Biochemist: A tyrosine sits amid the binding site, on a helix it shares with arginines, a lysine and a tryptophan. The target is a Roadblock/LAMTOR2 domain-containing protein from unclassified Acidobacteriota: MPDPAQVKVREVLDKLQKNVADIQAIMLLGPDGVLDHVGVDPSLNLEPLAVEYGTLLRIAGRASEDTGAGNLIEQIVVCEKSVMIARAVSAGHFLILVCTSQDQIGRARYELKQAAWEIQGKTGNSGTVA

The starting minibinder has 87 residues: GPFDRVDVYPNGSMYLEKGDDAAYIEIKKSDLSPEERAALRRFLLRNSAEIFRPGLSFAERLRIAAEIVAAAKRRFGADVEISVPVN

Backbone model:
Amino acid sequence: MPDPAQVKVREVLDKLQKNVADIQAIMLLGPDGVLDHVGVDPSLNLEPLAVEYGTLLRIAGRASEDTGAGNLIEQIVVCEKSVMIARAVSAGHFLILVCTSQDQIGRARYELKQAAWEIQGKTGNSGTVA
Amino acid sequence: GPFDRVDVYPNGSMYLEKGDDAAYIEIKKSDLSPEERAALRRFLLRNSAEIFRPGLSFAERLRIAAEIVAAAKRRFGADVEISVPVN
Repeated sequence: MPDPAQVKVREVLDKLQKNVADIQAIMLLGPDGVLDHVGVDPSLNLEPLAVEYGTLLRIAGRASEDTGAGNLIEQIVVCEKSVMIARAVSAGHFLILVCTSQDQIGRARYELKQAAWEIQGKTGNSGTVA
Repeated sequence: GPFDRVDVYPNGSMYLEKGDDAAYIEIKKSDLSPEERAALRRFLLRNSAEIFRPGLSFAERLRIAAEIVAAAKRRFGADVEISVPVN
């Protein structure tokens, strides 16, 4: 039977996938690799991608520490064809969202903040009015 | 000021942050001139500060957001969507 924590993570990732357009990948990355993922584009190889993103996040975290800036909160990498947005959840754990549209950056940042809050087990509400 | 961070995107959407709270404002459709779009943005920023007032319940935040959405429609003819703070 699935662990309740794993069910919670999957539900959070599914919500991200529903709320952000043009997804290429969504994953929860821990110190030992990918803990869960959704929406991975079939053209992508998840394992090497996760290794490369883990390296980027470790370098950014180290630079932040070495300059006295504190803990890494968020990293955004904007490329010609994709955007990667990472949000810290806890030590060594990051939510990572990759999409093809820069128009989704603001939505993704908002949704990732909500998602990280939920994975940390904090009670929160979000709602949208149109 | 009322926000620690305001990020405005090319499509006119806005990410707003104060402490642990965040809001996202999306302009869905409008037939506004560049000057009217700038006025709408200023209106949204000014009025959205009320969503971040300390001590508001989630229901109160939704109500304030709904009032802002309705006012944007009345004053600018603009369809706006507001996602309220995470906390």

How do they meet?

Structural biologist: Every structure and outcome here is computed, and none is measured. The binder's sheet covers that tyrosine, Y110, with acidic residues facing R107, R109 and K113. Its fourth strand pairs with the target's N125 to V129, which its second helix also touches. Residues above 100 are the target's; the rest are the binder's unless I say otherwise.

Biochemist: Is Y24F/P85F an improvement or a regression?

Structural biologist: A predicted improvement, and it becomes the current lead. F24, in strand three, keeps the tyrosine's packing on G106, R107 and Y110. Proline 85 only grazes the target, whereas phenylalanine meets R107, Y110 and T128. Proline lacks a backbone NH, so replacing it may suit strand four, though neither mutation is isolated.

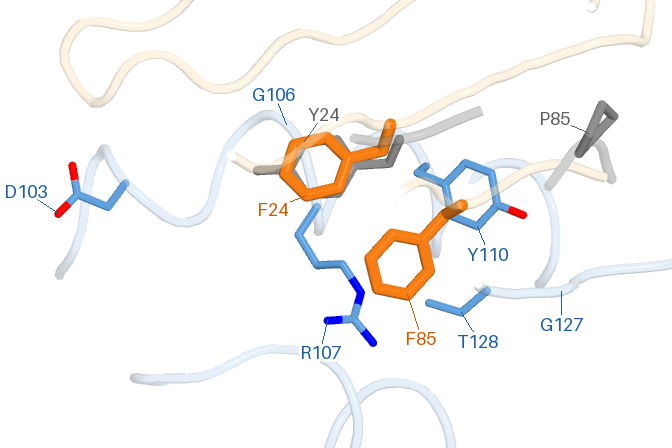
Y24F/P85F, with old side chains gray, new ones orange, and target residues including R107, Y110 and T128 blue. Each close-up shows one of several predicted models, with close polar atoms joined by dashes; the text counts only contacts that most of the models share.

Biochemist: What's the verdict on A22V/F24Y/F58L/F85A?

Structural biologist: Unfavorable, with much weaker predicted binding. Positions 22 and 24 keep their partners, but 58, in helix two, loses G127, and 85 loses R107. Shrinking two aromatic side chains together may cost too much packing.

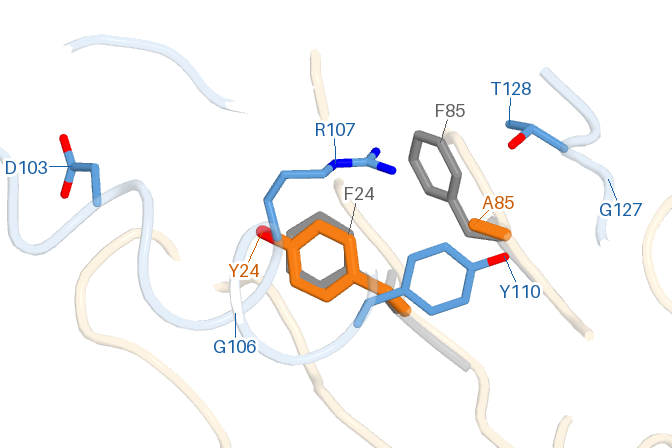
F24Y/F85A beside target R107, Y110 and T128.

Biochemist: Would A23K/V86I leave binding unaffected?

Structural biologist: No, predicted binding drops sharply. In the current lead, A23 hardly reaches Y110, while V86's backbone hydrogen-bonds to Y110 and G127. The mutant cannot be placed reliably, so the cause stays open.

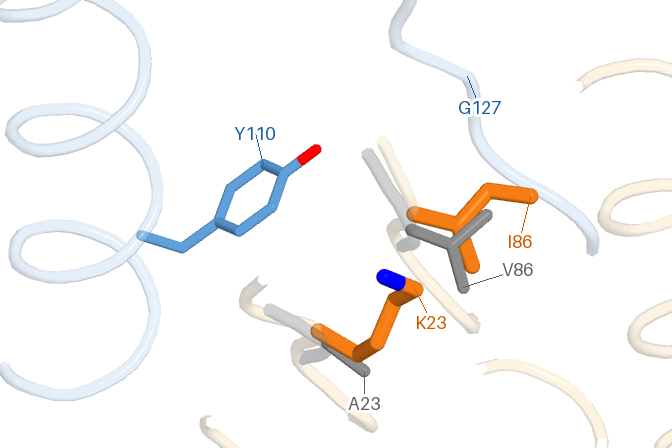
A23K/V86I with target Y110 and G127.

Biochemist: How would you rate D7F/L62Y?

Structural biologist: Very harmful, by prediction. In strand one, F7 rests against R109 but cannot replace the aspartate's salt bridge. In helix two, Y62 keeps G127 and adds V129 and a hydrogen bond to T128's backbone. The lost charge pair or the extra bulk may outweigh those gains.

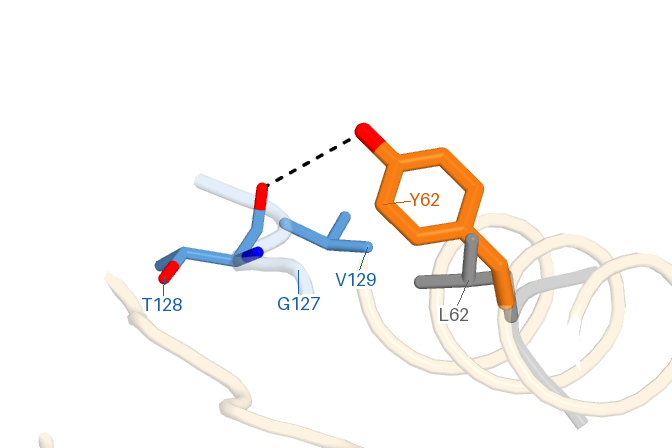
L62Y with target G127, T128 and V129.

Biochemist: Is the binder improved by E36Q/R37K/A59E/A78V?

Structural biologist: It appears so in the model, and this becomes the current lead. These helix and loop positions make no lasting target contact before or after. The pose shifts: E26 gains a salt bridge to R107, L62 and V69 replace A66 against V129, and E17 loses its bridge to target R87. The benefit is presumably indirect.

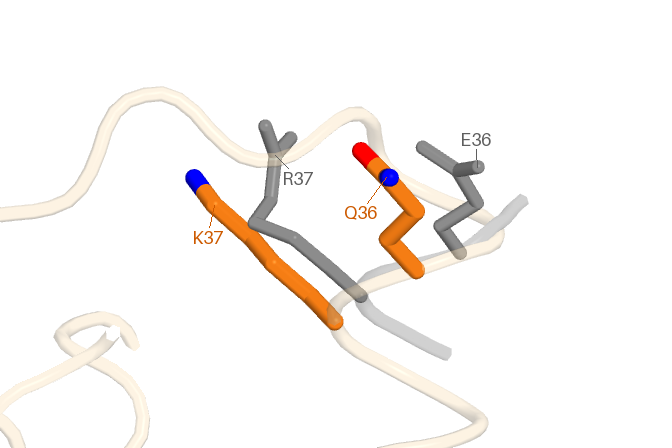
E36Q/R37K, with no target residue near enough to draw.

Biochemist: Would F58T/S83I hurt binding?

Structural biologist: Yes, it's predicted to hurt badly. F58 lies along N125, S126 and G127, while S83, in strand four, hydrogen-bonds to R107 and T128. Threonine offers less surface and isoleucine has no hydroxyl, so both could loosen the strand pairing, but there is no trustworthy pose to check.

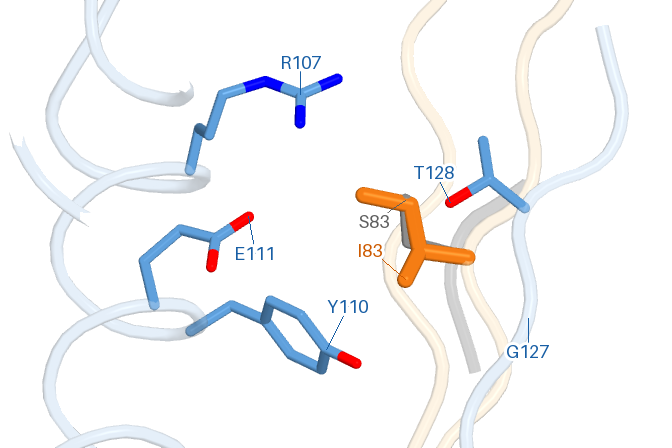
S83I among target R107, Y110 and T128.

Biochemist: Is A22Y/E81Q a step forward or back?

Structural biologist: Neither; predicted binding is on par, so the current lead stays. Y22 adds Q114 to alanine's contacts with Y110 and K113. Q81 keeps T128 and A130 but gives up the salt bridge to R107, and D7 loses its bridge to R109. Gains and losses may cancel.

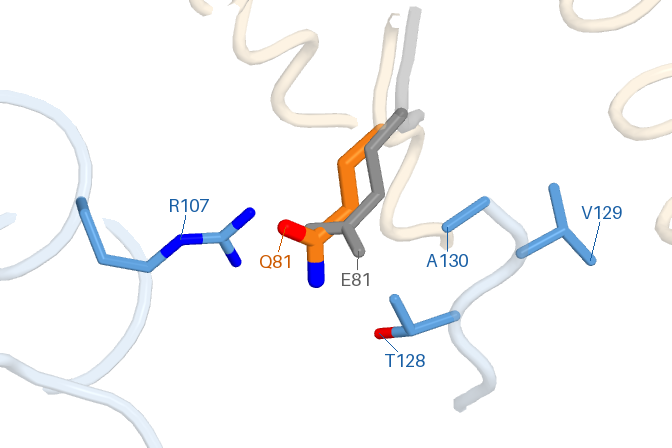
E81Q near target R107, T128 and A130.

Biochemist: What's the verdict on Y9F/F24L?

Structural biologist: Unfavorable: weaker computed binding. In strand one, F9 still covers I105 and G106 but lacks the hydroxyl that bonds to R109. L24 keeps the same partners as phenylalanine. The missing hydrogen bond is a plausible cause, though the mutations come together.

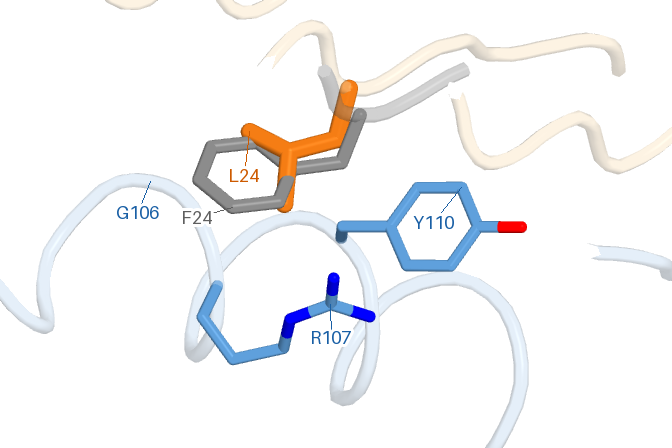
F24L against target G106, R107 and Y110.

Biochemist: Is binding unaffected by A22Q/A23W/F24E/F85T?

Structural biologist: No, it's expected to fall steeply. In the current lead, F85 now nestles among Y110, Q114, W117, G124 and S126; threonine trades much of that packing for hydrogen bonds. Q22 adds a bond to Y110's backbone, W23 stays peripheral, and E24 forms a salt bridge with R107. Stripping water from these polar groups may cost more than their bonds repay.

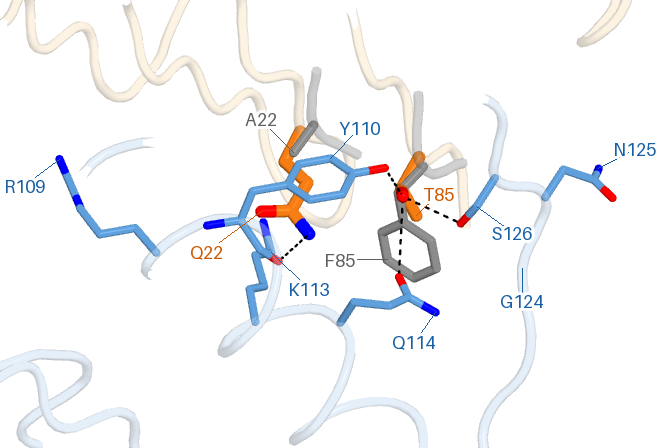
A22Q/F85T with target Y110, K113, Q114 and S126.

Biochemist: How does F24Y/E81I rate?

Structural biologist: Most likely neutral, by prediction, and it isn't kept. Y24 packs on the same residues as phenylalanine, while I81 loses the R107 salt bridge and only brushes T128 and A130. That suggests E81's bridge is dispensable.

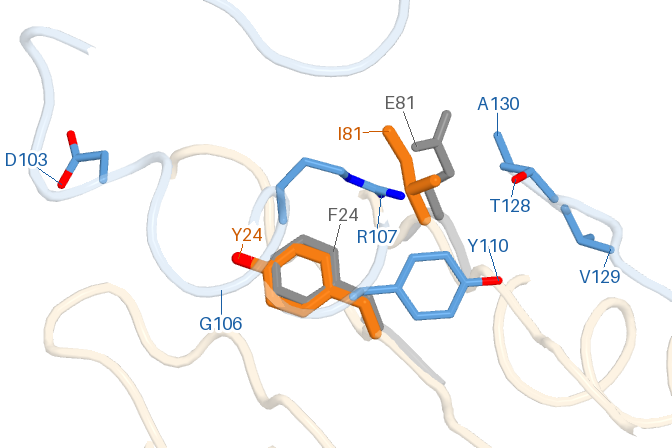
F24Y/E81I near target R107, Y110 and T128.

Biochemist: Does V84H/F85A improve the binder?

Structural biologist: The predictions say so, and it becomes the current lead. H84 preserves valine's backbone bonds to Y110 and G127. A85 lets go of W117 and G124 but retains Y110, Q114 and S126. Meanwhile N87 gains a hydrogen bond to Q114, and D20's backbone gains one to K113. The smaller side chain may let its neighbors settle, although histidine could contribute too.

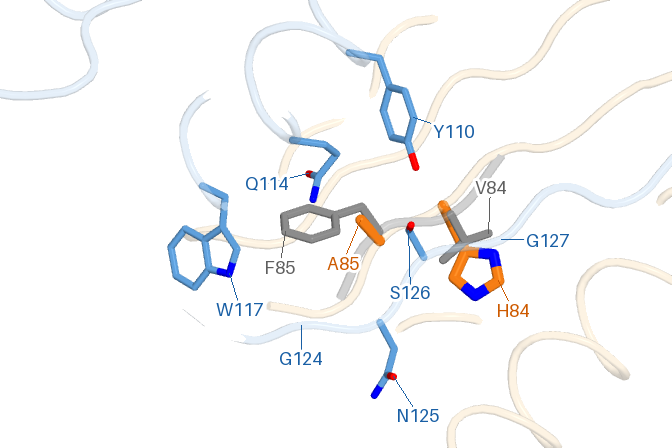
V84H/F85A with target Y110, Q114, W117 and G127.

Biochemist: Would D20I/A85S weaken its grip?

Structural biologist: Yes, it's predicted to. In its loop, I20 still touches W117 but loses the backbone bond to K113. S85 hydrogen-bonds to Q114 while losing both packing and a backbone bond with Y110. Either loss could explain it.

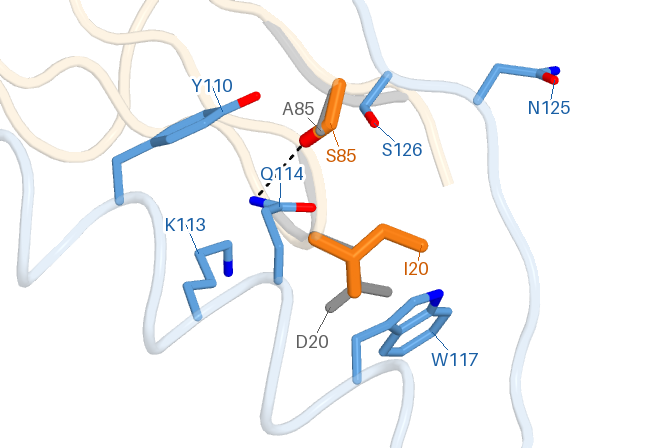
D20I/A85S beside target Y110, K113, Q114 and W117.

Biochemist: Is R5M/D21W/F24E/H84Y an improvement or a regression?

Structural biologist: A large predicted regression. M5 removes a positive charge near R109, W21's backbone bonds to K113, and Y84 keeps the strand pairing, but D20 loses K113 and W117. E24 again pairs with R107 in a much poorer mutant, so I suspect a carboxylate is ill suited to lying against G106 and Y110.

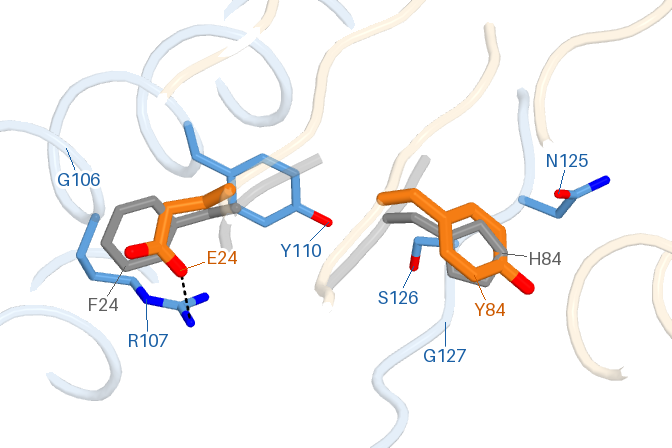
F24E/H84Y with target G106, R107, Y110 and G127.

Biochemist: Your verdict on Y15A/A22S/F24W/V80N?

Structural biologist: Unfavorable, with far weaker modelled binding. Strand two loses the ring that covers R109 and Y110. S22 hydrogen-bonds to Y110 and Q114 but leaves K113, W24 keeps the same partners, and N80 remains marginal. D7's salt bridge also goes. Losing Y15's packing is a reasonable suspect among several.

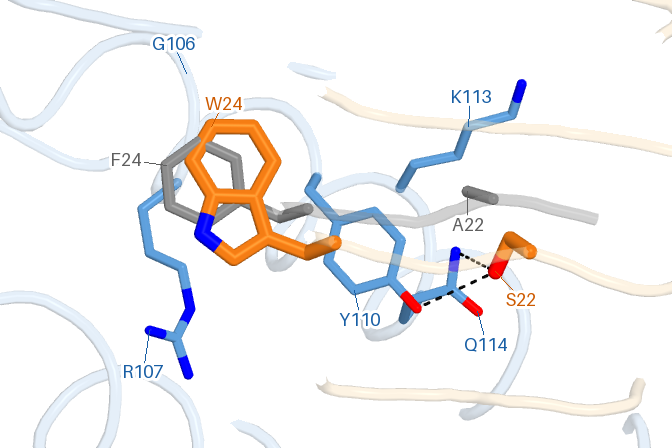
A22S/F24W near target R107, Y110, K113 and Q114.

Biochemist: Would L62N/A85I leave binding as it is?

Structural biologist: No, predicted binding falls a long way. Position 62 turns polar and exchanges G127 for V129. I85 reaches W117 but loses its backbone bond to Y110, and the bonds from D20 to K113 and N87 to Q114 disappear. A beta-branched side chain may fit awkwardly here, or helix two may miss its leucine.

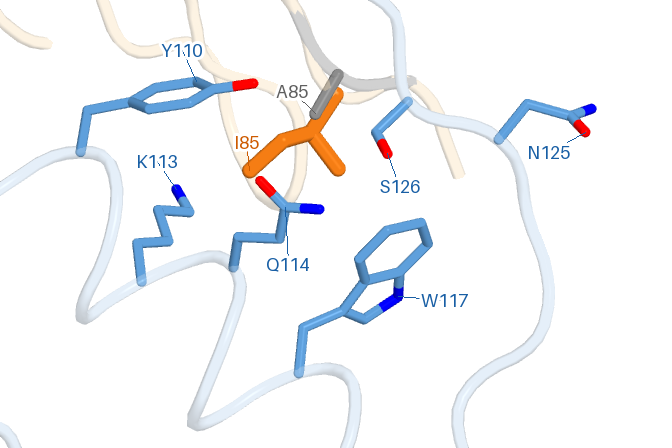
A85I among target Y110, Q114 and W117.

Biochemist: How would you rate A22I/F24L/F58I/N87V?

Structural biologist: Probably neutral in the model, so the current lead stands. I22 adds W117, L24 keeps its partners, and I58 loses G127. At the binder's tip, V87 retains W117 and swaps the Q114 hydrogen bond for contact with K122. New hydrophobic packing may offset the losses.

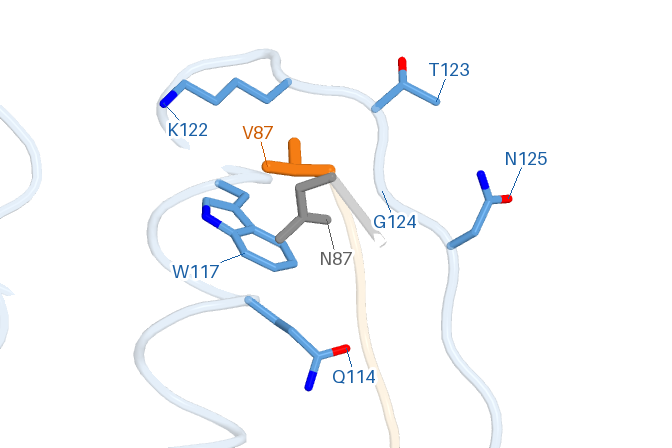
N87V beside target Q114, W117 and K122.

Biochemist: Is the binder improved by Y15F/E17R/F58R/N87D?

Structural biologist: Apparently not; predicted binding worsens greatly, and no dependable pose emerges. In the current lead, Y15 covers R109 and Y110, E17 pairs with K113, F58 lies along N125 to G127, and N87 bonds to Q114. Arginine at 17 could repel K113, and charge at 58 could spoil packing, but both are inferences.

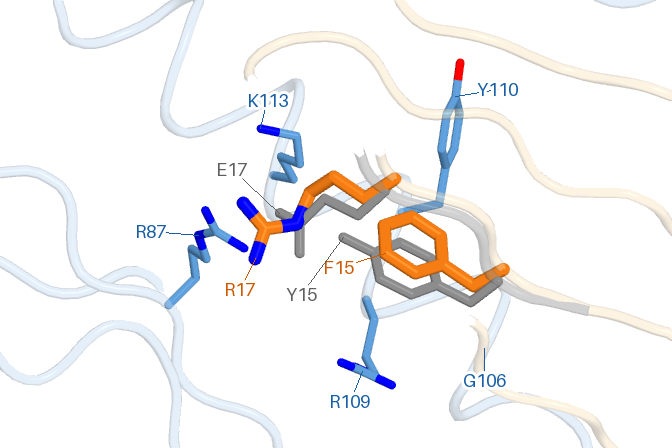
Y15F/E17R laid onto the earlier design's pose, with target R87, R109, Y110 and K113.

Biochemist: Which design comes out best overall?

Structural biologist: The one carrying Y24F/E36Q/R37K/A59E/A78V/V84H/P85A: GPFDRVDVYPNGSMYLEKGDDAAFIEIKKSDLSPEQKAALRRFLLRNSAEIFRPGLSFEERLRIAAEIVAAAKRRFGVDVEISHAVN

It is predicted to bind far better than the start, with a confidently modelled interface.

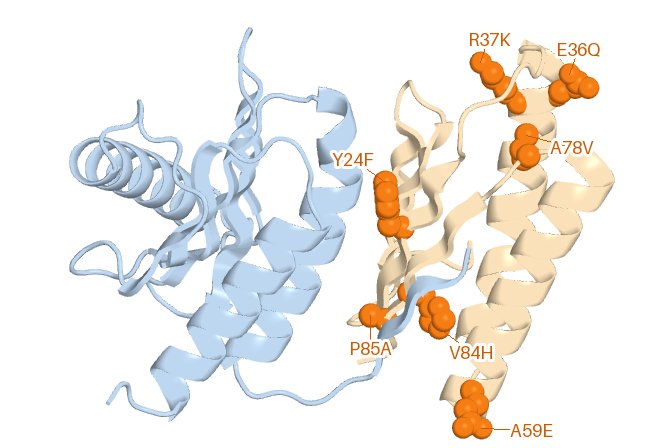
The whole final complex, target pale blue and binder pale orange, with side chains that differ from the start as orange spheres.

Biochemist: So what does this target want from a binder?

Structural biologist: The predictions favor an edge strand whose backbone at 82, 84 and 86 pairs with V129, G127 and N125, while S83 hydrogen-bonds to R107 and T128. Hydrophobic side chains at 58, 62, 65 and 69 support that pairing. Over the target helix, they favor tyrosines at 9 and 15 and uncharged packing residues at 22 and 24. D7, E17 and E26 complement R109, K113 and R107, whereas E81's charge seems optional. Alanine at 85 does well alongside H84, with D20 and N87 against W117, though its value appears to depend on context.

The predictions disfavor mutants with glutamate at 24, polar residues at 58 or 62, or serine, threonine or isoleucine at 85, as well as those lacking the ring at 15, the hydroxyl at 83, or the acid at 7 or 17. Every mutant combines several mutations, so each of these preferences remains an inference.